# A nanobody against an ArsR family regulator

Target, a DNA-binding ArsR family transcriptional regulator from Pseudomonadota: MSFDAQRSLTGRQVDEAAGMFSALADPQRLRLLILLAGREASVTELAEAQGEKLSTVSVRLKVLHAARLVGRRREGKSILYHLADDHVLALVASAVEHACENH

Starting binder, a 118-residue nanobody: QVQLVESGGGLVQPGGSLRLSCAASGFTFIYSLMTWVRQAPGKGPEWIAVITFFTVEDRTDSTKGRFTISRDNAKNTLYLQMTSLKPEDTALYYCAKIDARYYRLTYRGPGTQVTVSS

Predicted starting complex, target first:
């Protein structure tokens, strides 16, 4: 999918983009996206990595999923989360790169 | 157009070292998921390690601690530093770009041969 830069953005498109940034505005949700950048993972694996309860991490993943920042697939009896696509990967990486710059 | 070109392979004695390079173009290299994969004759491909902007994750136990994946974003170049080489490391080594959605190789280079032998 490509954006046609010769067309103006609609209000709906702007609202959808703003919703994605709103979902990223929490450090713990951002850390989940960073964990998922390297591999897909179950809620259990993500909860262990964050040192938190399954229910807490599950709520964070629901927010990210509703914002279309993550997807999921069934593998046997497990649900594995992953980044939605390379655009989300680039978005998260670019934001962190900017935050880490020194001057 | 996506292009990946490996170099740095060759013949090396057991215990030796090599540094493989992968020149990348045609995509936003700095943010992409990249891997080195090796394949020996008659065997399946092995993902050695995955590198992202944030982290490195080793994928093959027999190379963990001996092989280091890294990147130089200014040069759009991926590296594999190989040390303590063994005859069983003999393989075609290629770099590849991974799709973040499906976690699968989308593009790969033609590879560079590494042969470890006395």
């Amino acid at each position: 999918m490509s954006f046609d830069a010769q067309r103006s953005l609609t209000g709906r498109q702007v609202d959808e983009a703003a919703g994605m940034f709103s979902a990223l505005a929490d450090p713990q949700r951002l850390r989940l996206l960073i964990l998922l950048a390297g591999r897909e993972a179950s809620v259990t694996e993500l909860a262990e990595a964050q040192g938190e309860k399954l229910s807490t991490v599950s709520v964070r993943l629901k927010v990210l999923h509703a914002a279309r920042l993550v997807g999921r697939r069934r593998e046997g009896k497990s649900i594995l989360y992953h980044l939605a696509d390379d655009h989300v990967l680039a978005l998260v990486a670019s934001a962190v790169e900017h935050a880490c710059e020194n001057h | 157009q996506v292009q990946l070109v490996e170099s740095g392979g060759g013949l090396v004695q057991p215990g030796g070292s090599l540094r493989l390079s992968c020149a990348a173009s045609g995509f936003t290299f700095i943010y992409s998921l990249m891997t080195w994969v090796r394949q020996a004759p008659g065997k399946g491909p092995e993902w050695i390690a995955v590198i992202t902007f944030f982290t490195v994750e080793d994928r093959t136990d027999s190379t963990k601690g001996r092989f280091t994946i890294s990147r130089d974003n200014a040069k759009n170049t991926l590296y594999l530093q190989m040390t303590s080489l063994k005859p069983e490391d003999t393989a075609l080594y290629y770099c590849a770009k991974i799709d973040a959605r499906y976690y699968r190789l989308t593009y790969r280079g033609p590879g560079t041969q590494v042969t470890v032998s006395s």

The target site combined a largely nonpolar helical patch (I34, A37, L89, V92, A93, V96) with charged residues (R39, D86, E97) and accessible backbone at G38 and H82. The nanobody met it with all three binding loops, CDR1 to CDR3. Numbering runs sequentially along each chain and follows no antibody scheme. All structures and binding effects came from computation, and none was measured.

## 1. F54Y

The F54Y mutant was predicted to bind about as tightly as the starting design and was not kept. In CDR2, F54 lay against target I34, A37, V92, A93 and V96. Tyrosine retained only I34 and V96, but its neighbor F53 picked up target I34, L89 and V92, while binder Y31 and F53 lost contacts with target E97. The adjacent rings apparently shared out the nonpolar patch differently at little net cost.

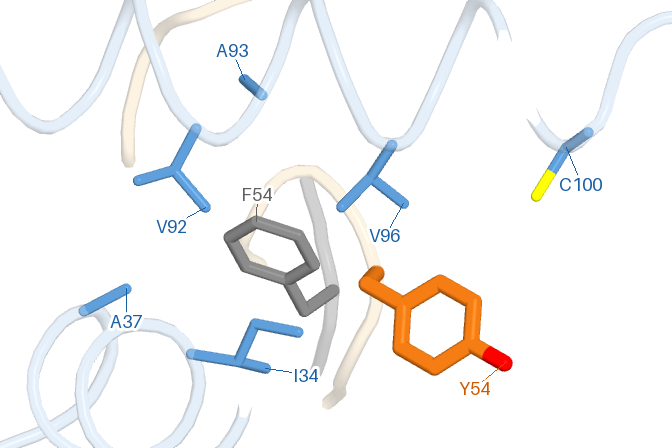
F54Y, with the old side chain in gray, the new one in orange, and target I34, A37, V92, A93, V96 and C100 in blue. Throughout, dashed lines are the polar contacts of just the one model drawn; only those that persist from model to model count as bonds in the text.

## 2. R101V

The computed effect of R101V on binding was strongly unfavorable. In CDR3, R101 had rested on target A84 and made a backbone hydrogen bond to target H82. The mutant could not be placed reliably on the target, so the cause remained uncertain; a branched, nonpolar side chain may have suited this loop poorly.

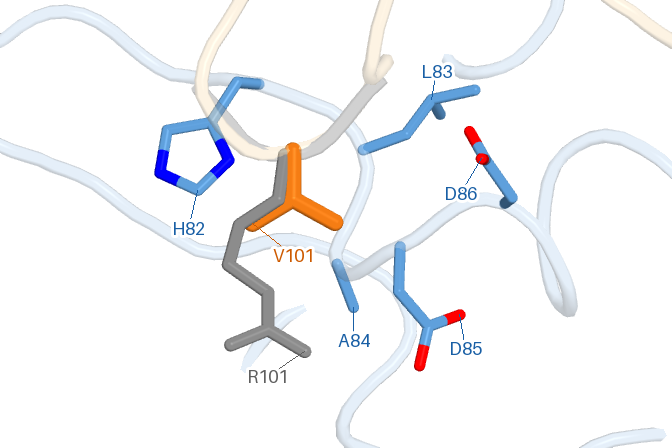
R101V laid onto the earlier design's pose, beside target H82 through D86.

## 3. D99N

The D99N mutant showed essentially unchanged binding in the model and was set aside. D99 in CDR3 had placed a negative charge near target D86, whereas the neutral asparagine merely grazed that residue. Removing the like charge did not appear to be enough to help.

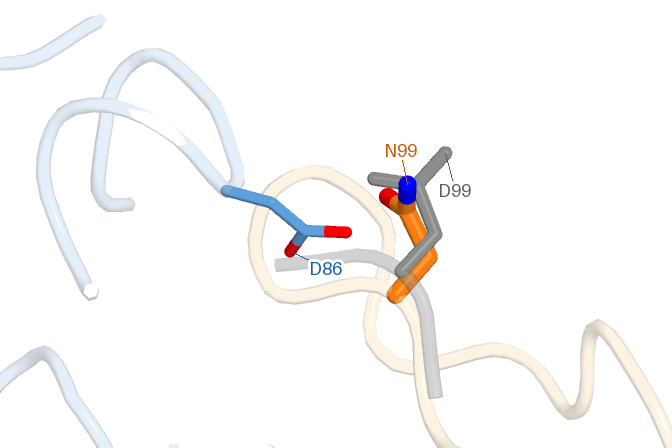
D99N near target D86.

## 4. I30R

For I30R, the predicted verdict was an improved binder, and it became the best design so far. I30 in CDR1 had scarcely reached target E97, while arginine formed a salt bridge with it. The gain could have reflected the move to a polar side chain at a poorly packed position, and need not have come from the ion pair itself.

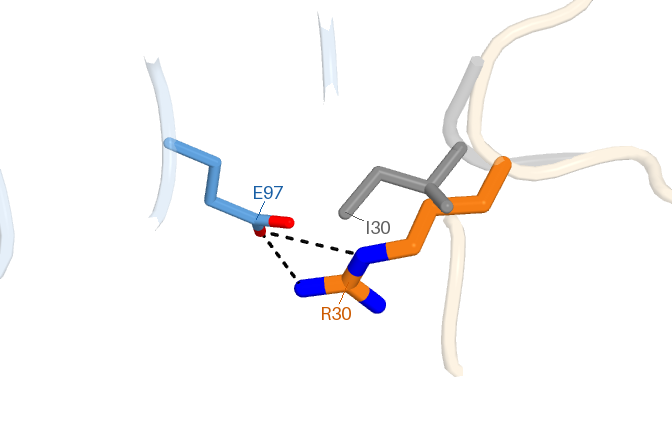
I30R near target E97.

## 5. Y102G

Given Y102G, the binder was expected to bind much as before, and tyrosine was retained. Y102 in CDR3 had only brushed target E40 and R73. With glycine, the backbone hydrogen bond to target H82 passed from binder position 101 to 102, and binder A100 gained contact with target D85. The ring seemed to contribute little in this setting.

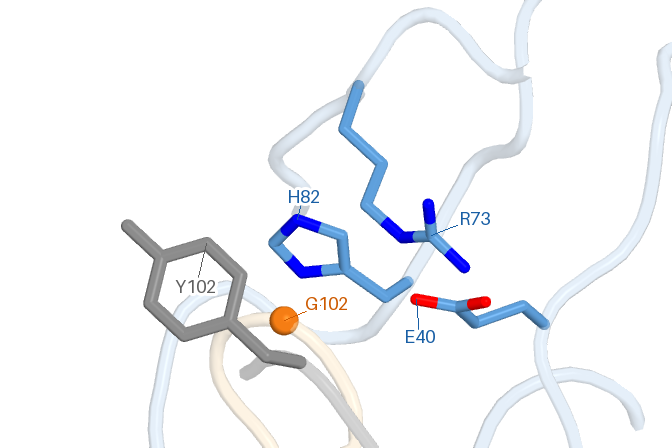
Y102G with target E40, R73 and H82.

## 6. F53P

The F53P mutant was predicted to bind far more tightly, and the change was carried forward with I30R. In CDR2, F53 had touched target A93 and E97; proline sat against L89 and A93. Binder L33 and T52 gained contact with target A37, and binder Y31 recovered a hydrogen bond to target S94. Proline is compact and restricts the backbone, which may have settled the loops closer to the helical patch.

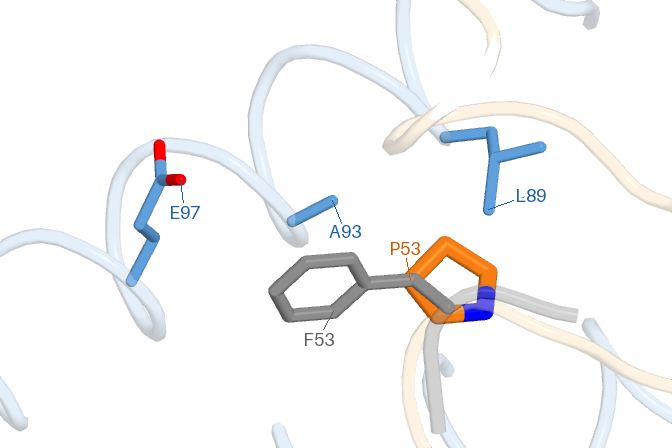
F53P with target L89, A93 and E97.

## 7. Y31K

Y31K had a severely unfavorable effect on modelled binding. Y31 in CDR1 had covered target A90, A93 and S94 and hydrogen-bonded to S94 and E97. No dependable pose emerged for the lysine mutant. A flexible cation probably could not replace a flat ring lying over small helical residues, even with an acidic group nearby.

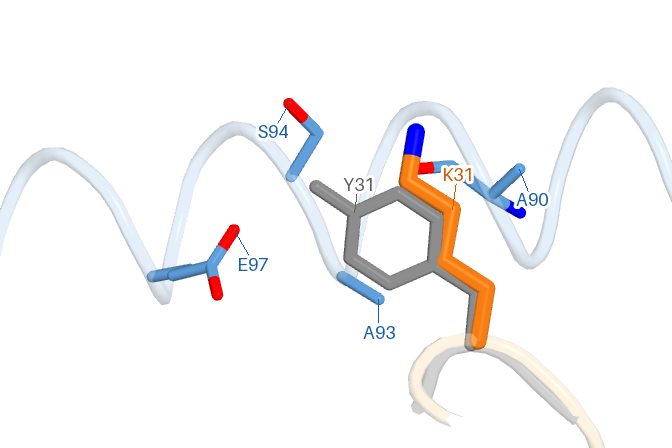
Y31K superimposed on the earlier design's pose, with target A90, A93, S94 and E97.

## 8. I98H

The I98H mutant showed greatly reduced predicted binding. Both isoleucine and histidine at this CDR3 position made only marginal contact with target D86, so the contacts did not explain the loss. Isoleucine may have supported the loop from within the nanobody.

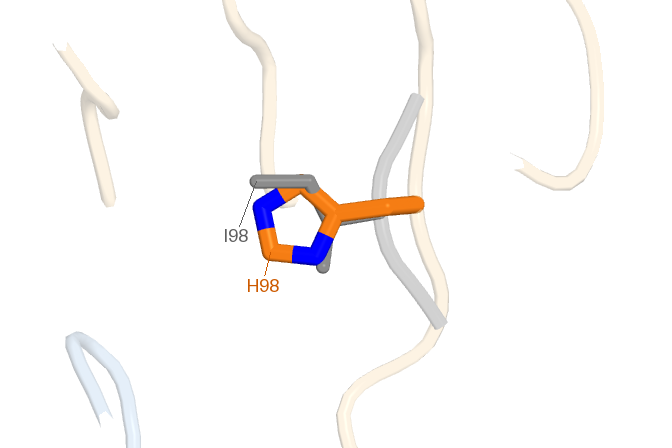
I98H, with no target residue close enough to be drawn.

## 9. R101L

With R101L, the computed verdict was a badly impaired binder. R101 had lain against target A84 and D85, with its backbone bonded to target H82, but the mutant's position on the target was uncertain. Leucine fared like valine, suggesting that nonpolar side chains were poor substitutes for arginine beside this acidic stretch.

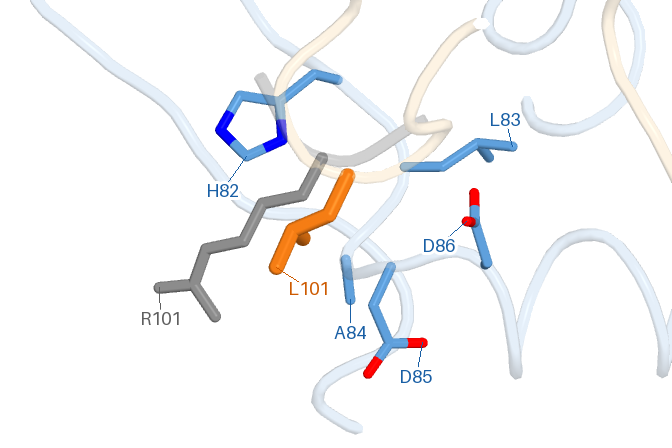
R101L laid onto the earlier design's pose, beside target H82 through D86.

## 10. Y103G

Once given Y103G, the binder was expected to bind less well. Y103 in CDR3 had spread over target G38, R39 and E40 and hydrogen-bonded to the G38 backbone. Glycine bonded to G38 through its own backbone but lost the packing. Binder E57 and R59 also lost contacts with target G38, as did binder A100 with target L83, so the ring probably helped seat this whole edge.

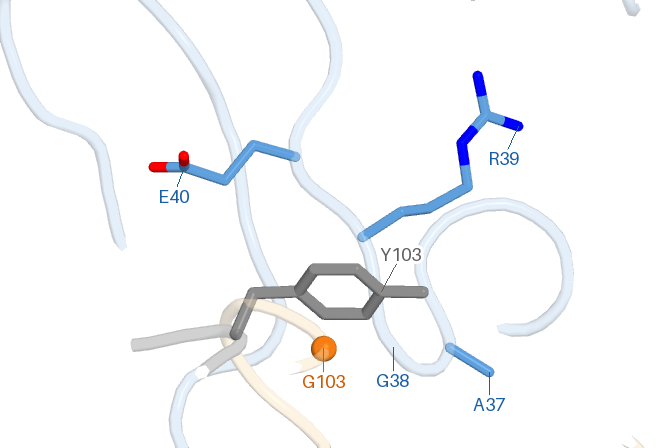
Y103G with target A37, G38, R39 and E40.

## 11. R101S

The R101S mutant was predicted to bind more loosely, though the loss was smaller than with valine or leucine. Serine kept the backbone hydrogen bond to target H82 but gave up contact with A84 and D85. New bonds from binder Y103 to the target backbone at L36 and R39 did not compensate. A small polar residue seemed to preserve the pose while lacking arginine's reach and charge.

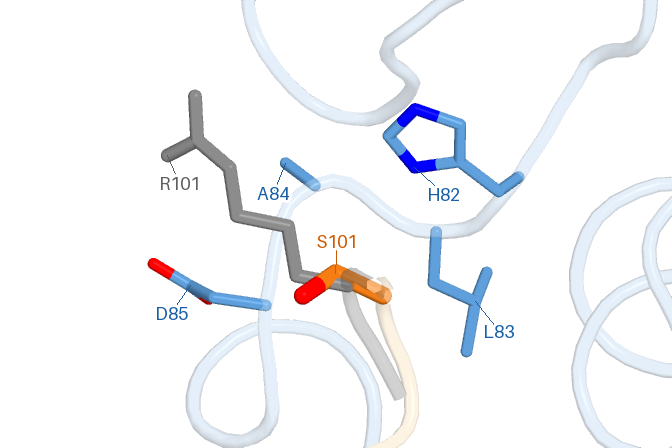
R101S with target H82, L83, A84 and D85.

## 12. T52I

The modelled effect of T52I was markedly unfavorable. Isoleucine, like threonine at this CDR2 position, touched target A37, but binder E57 lost its contact with target G38 and binder R59 its hydrogen bond there. Replacing a hydroxyl with a larger nonpolar group may have displaced these nearby residues.

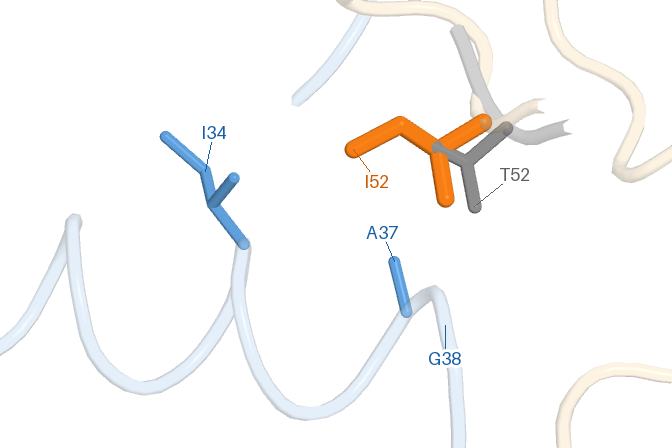
T52I with target I34, A37 and G38.

## 13. T52S

The T52S mutant showed reduced binding in the calculation. Serine still met target A37, yet binder L33 lost contact with target A37 and L89, and binder E57 with target G38. Since serine retains the hydroxyl, threonine's methyl group probably helped organize the surrounding packing.

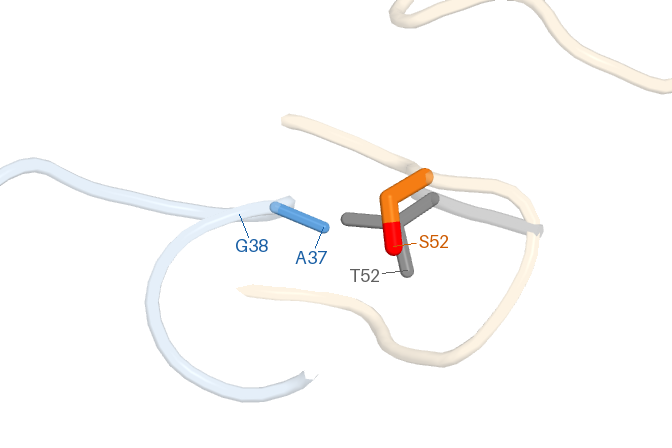
T52S with target A37 and G38.

## 14. D99R

For D99R, the prediction was an improved binder, and the change joined I30R/F53P in the best design so far. Arginine replaced the negative charge near target D86 but hardly touched that residue. Binder Y102 gained contact with target R73 and H82, binder A100 traded target L89 for D85, and binder R101 lost its contacts with target H82 and A84. As asparagine had made no difference, the benefit plausibly came from longer-range attraction to the acidic stretch, or from the rearranged loop.

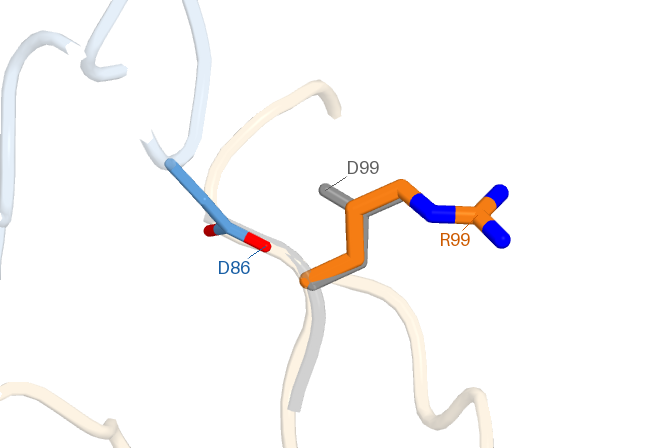
D99R near target D86.

## 15. T52Y

Given T52Y, the binder was expected to bind much worse. Tyrosine extended the contact from target A37 to G38, and binder A100 regained target L89. However, binder E57 lost both target G38 and its salt bridge to R39, and binder F54 lost target V92. The large ring apparently made room for itself at its neighbors' expense.

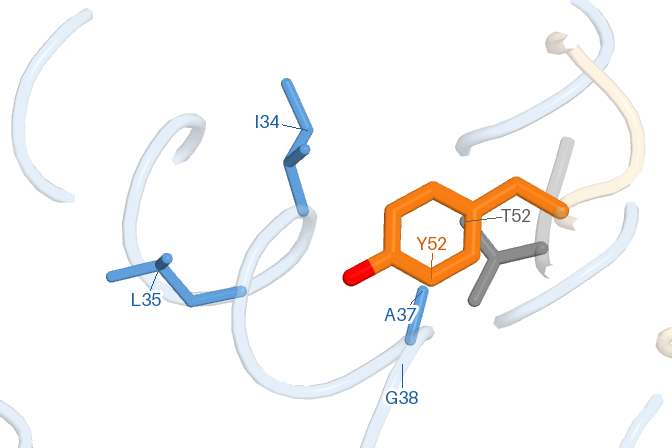
T52Y with target I34, L35, A37 and G38.

## 16. A100L

The A100L mutant was predicted to bind far more loosely. In CDR3, A100 fitted against target L83, D85 and D86, with a backbone hydrogen bond to D86. Leucine kept all of this and added target L89. Elsewhere, binder L33 lost target A37, binder Y102 lost target H82, and binder Y103 lost a hydrogen bond to the target's A37 backbone. The extra bulk may have wedged the surfaces apart.

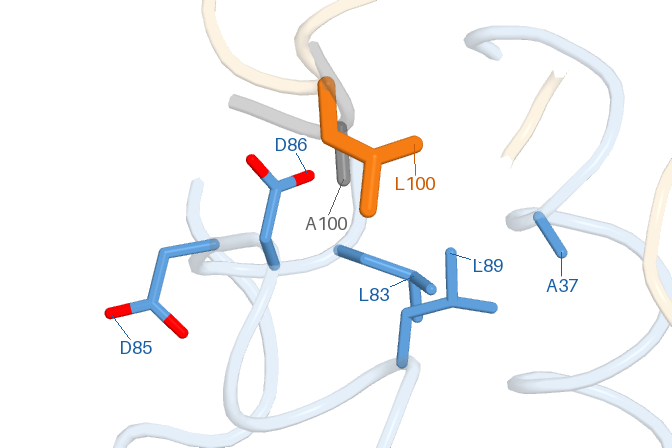
A100L with target A37, L83, D85, D86 and L89.

## 17. R99K

The computed effect of R99K was essentially null, so arginine stayed. Both side chains only skimmed target D86, and a like-charge approach between binder R59 and target R39 disappeared without evident benefit. The result suggested that positive charge mattered more at binder position 99 than the group carrying it.

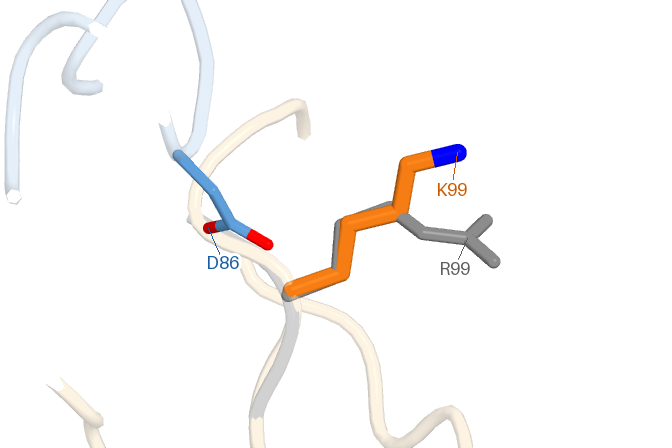
R99K near target D86.

## 18. F54L

The F54L mutant showed sharply reduced binding in the model. Leucine held target I34, A93 and V96 but lost A37 and V92, and binder L33 and Y103 also lost packing against target A37. Together with the earlier tolerance of tyrosine, this pointed to a need for a broad aromatic ring, beyond simple hydrophobicity.

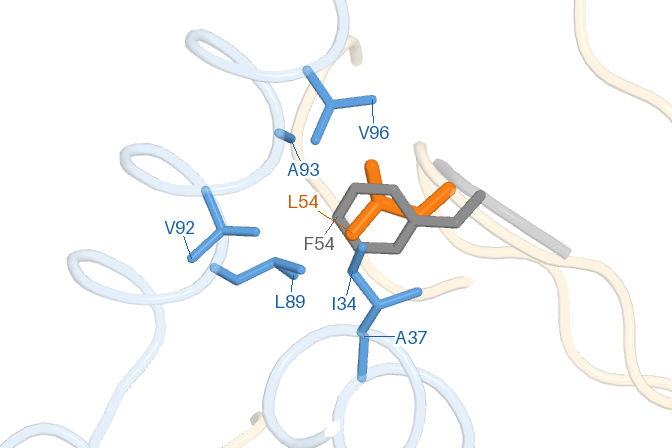
F54L with target I34, A37, L89, V92, A93 and V96.

## 19. R30S

For R30S, the predicted verdict was an equivalent binder, and arginine was kept. Serine lost the salt bridge to target E97 and made no lasting target contact, while binder R101 gained a hydrogen bond to the backbone of target A84. Either that bond compensated, or the earlier gain at binder position 30 owed more to removing isoleucine than to pairing charges.

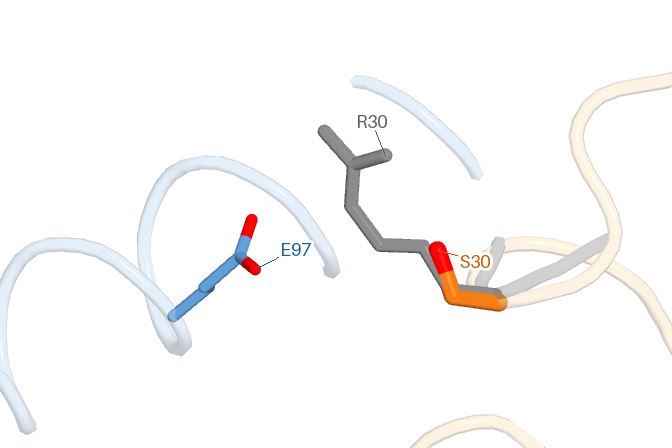
R30S near target E97.

## The final design and the target's preferences

The best design overall carried I30R/F53P/D99R. It was predicted to bind far better than the starting nanobody, and its interface was modelled with confidence.

Final sequence: QVQLVESGGGLVQPGGSLRLSCAASGFTFRYSLMTWVRQAPGKGPEWIAVITPFTVEDRTDSTKGRFTISRDNAKNTLYLQMTSLKPEDTALYYCAKIRARYYRLTYRGPGTQVTVSS

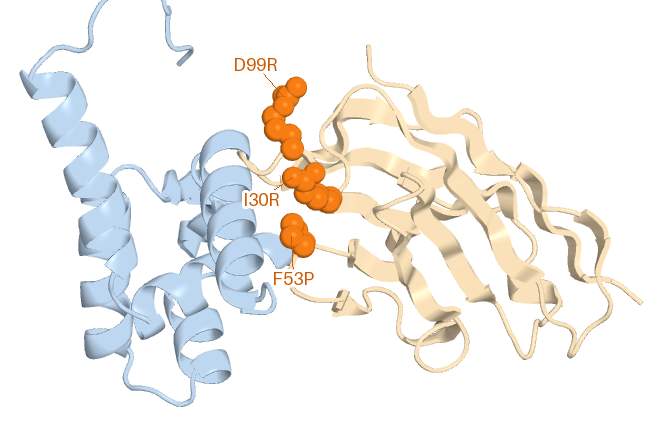
The whole final complex, with the target in pale blue, the binder in pale orange and the I30R/F53P/D99R side chains as orange spheres.

On the target's helical patch, the predictions favored an aromatic ring at binder position 54, proline at 53, and tyrosine at 31, which combined packing with hydrogen bonds to target S94 and E97. Binder L33 added contact with target A37 and L89. Position 52 favored threonine over both smaller and bulkier replacements. Along target G38 to E40, the ring of binder Y103 was preferred to glycine, with binder E57 paired to target R39 nearby.

Near target D85 and D86, where binder K97 formed a salt bridge, the predictions favored arginine or lysine at binder position 99, a small alanine at 100 and arginine at 101, with isoleucine retained at 98. Position 30 accepted either polar residue tried, and position 102 tolerated glycine in an earlier design.

The changes to avoid in the binder, by these predictions, were added bulk at 52 or 100, loss of the ring at 31, 54 or 103, histidine at 98, and aliphatic residues at 101. A larger side chain that touched more of the target could still lower predicted affinity, apparently by costing its neighbors their contacts.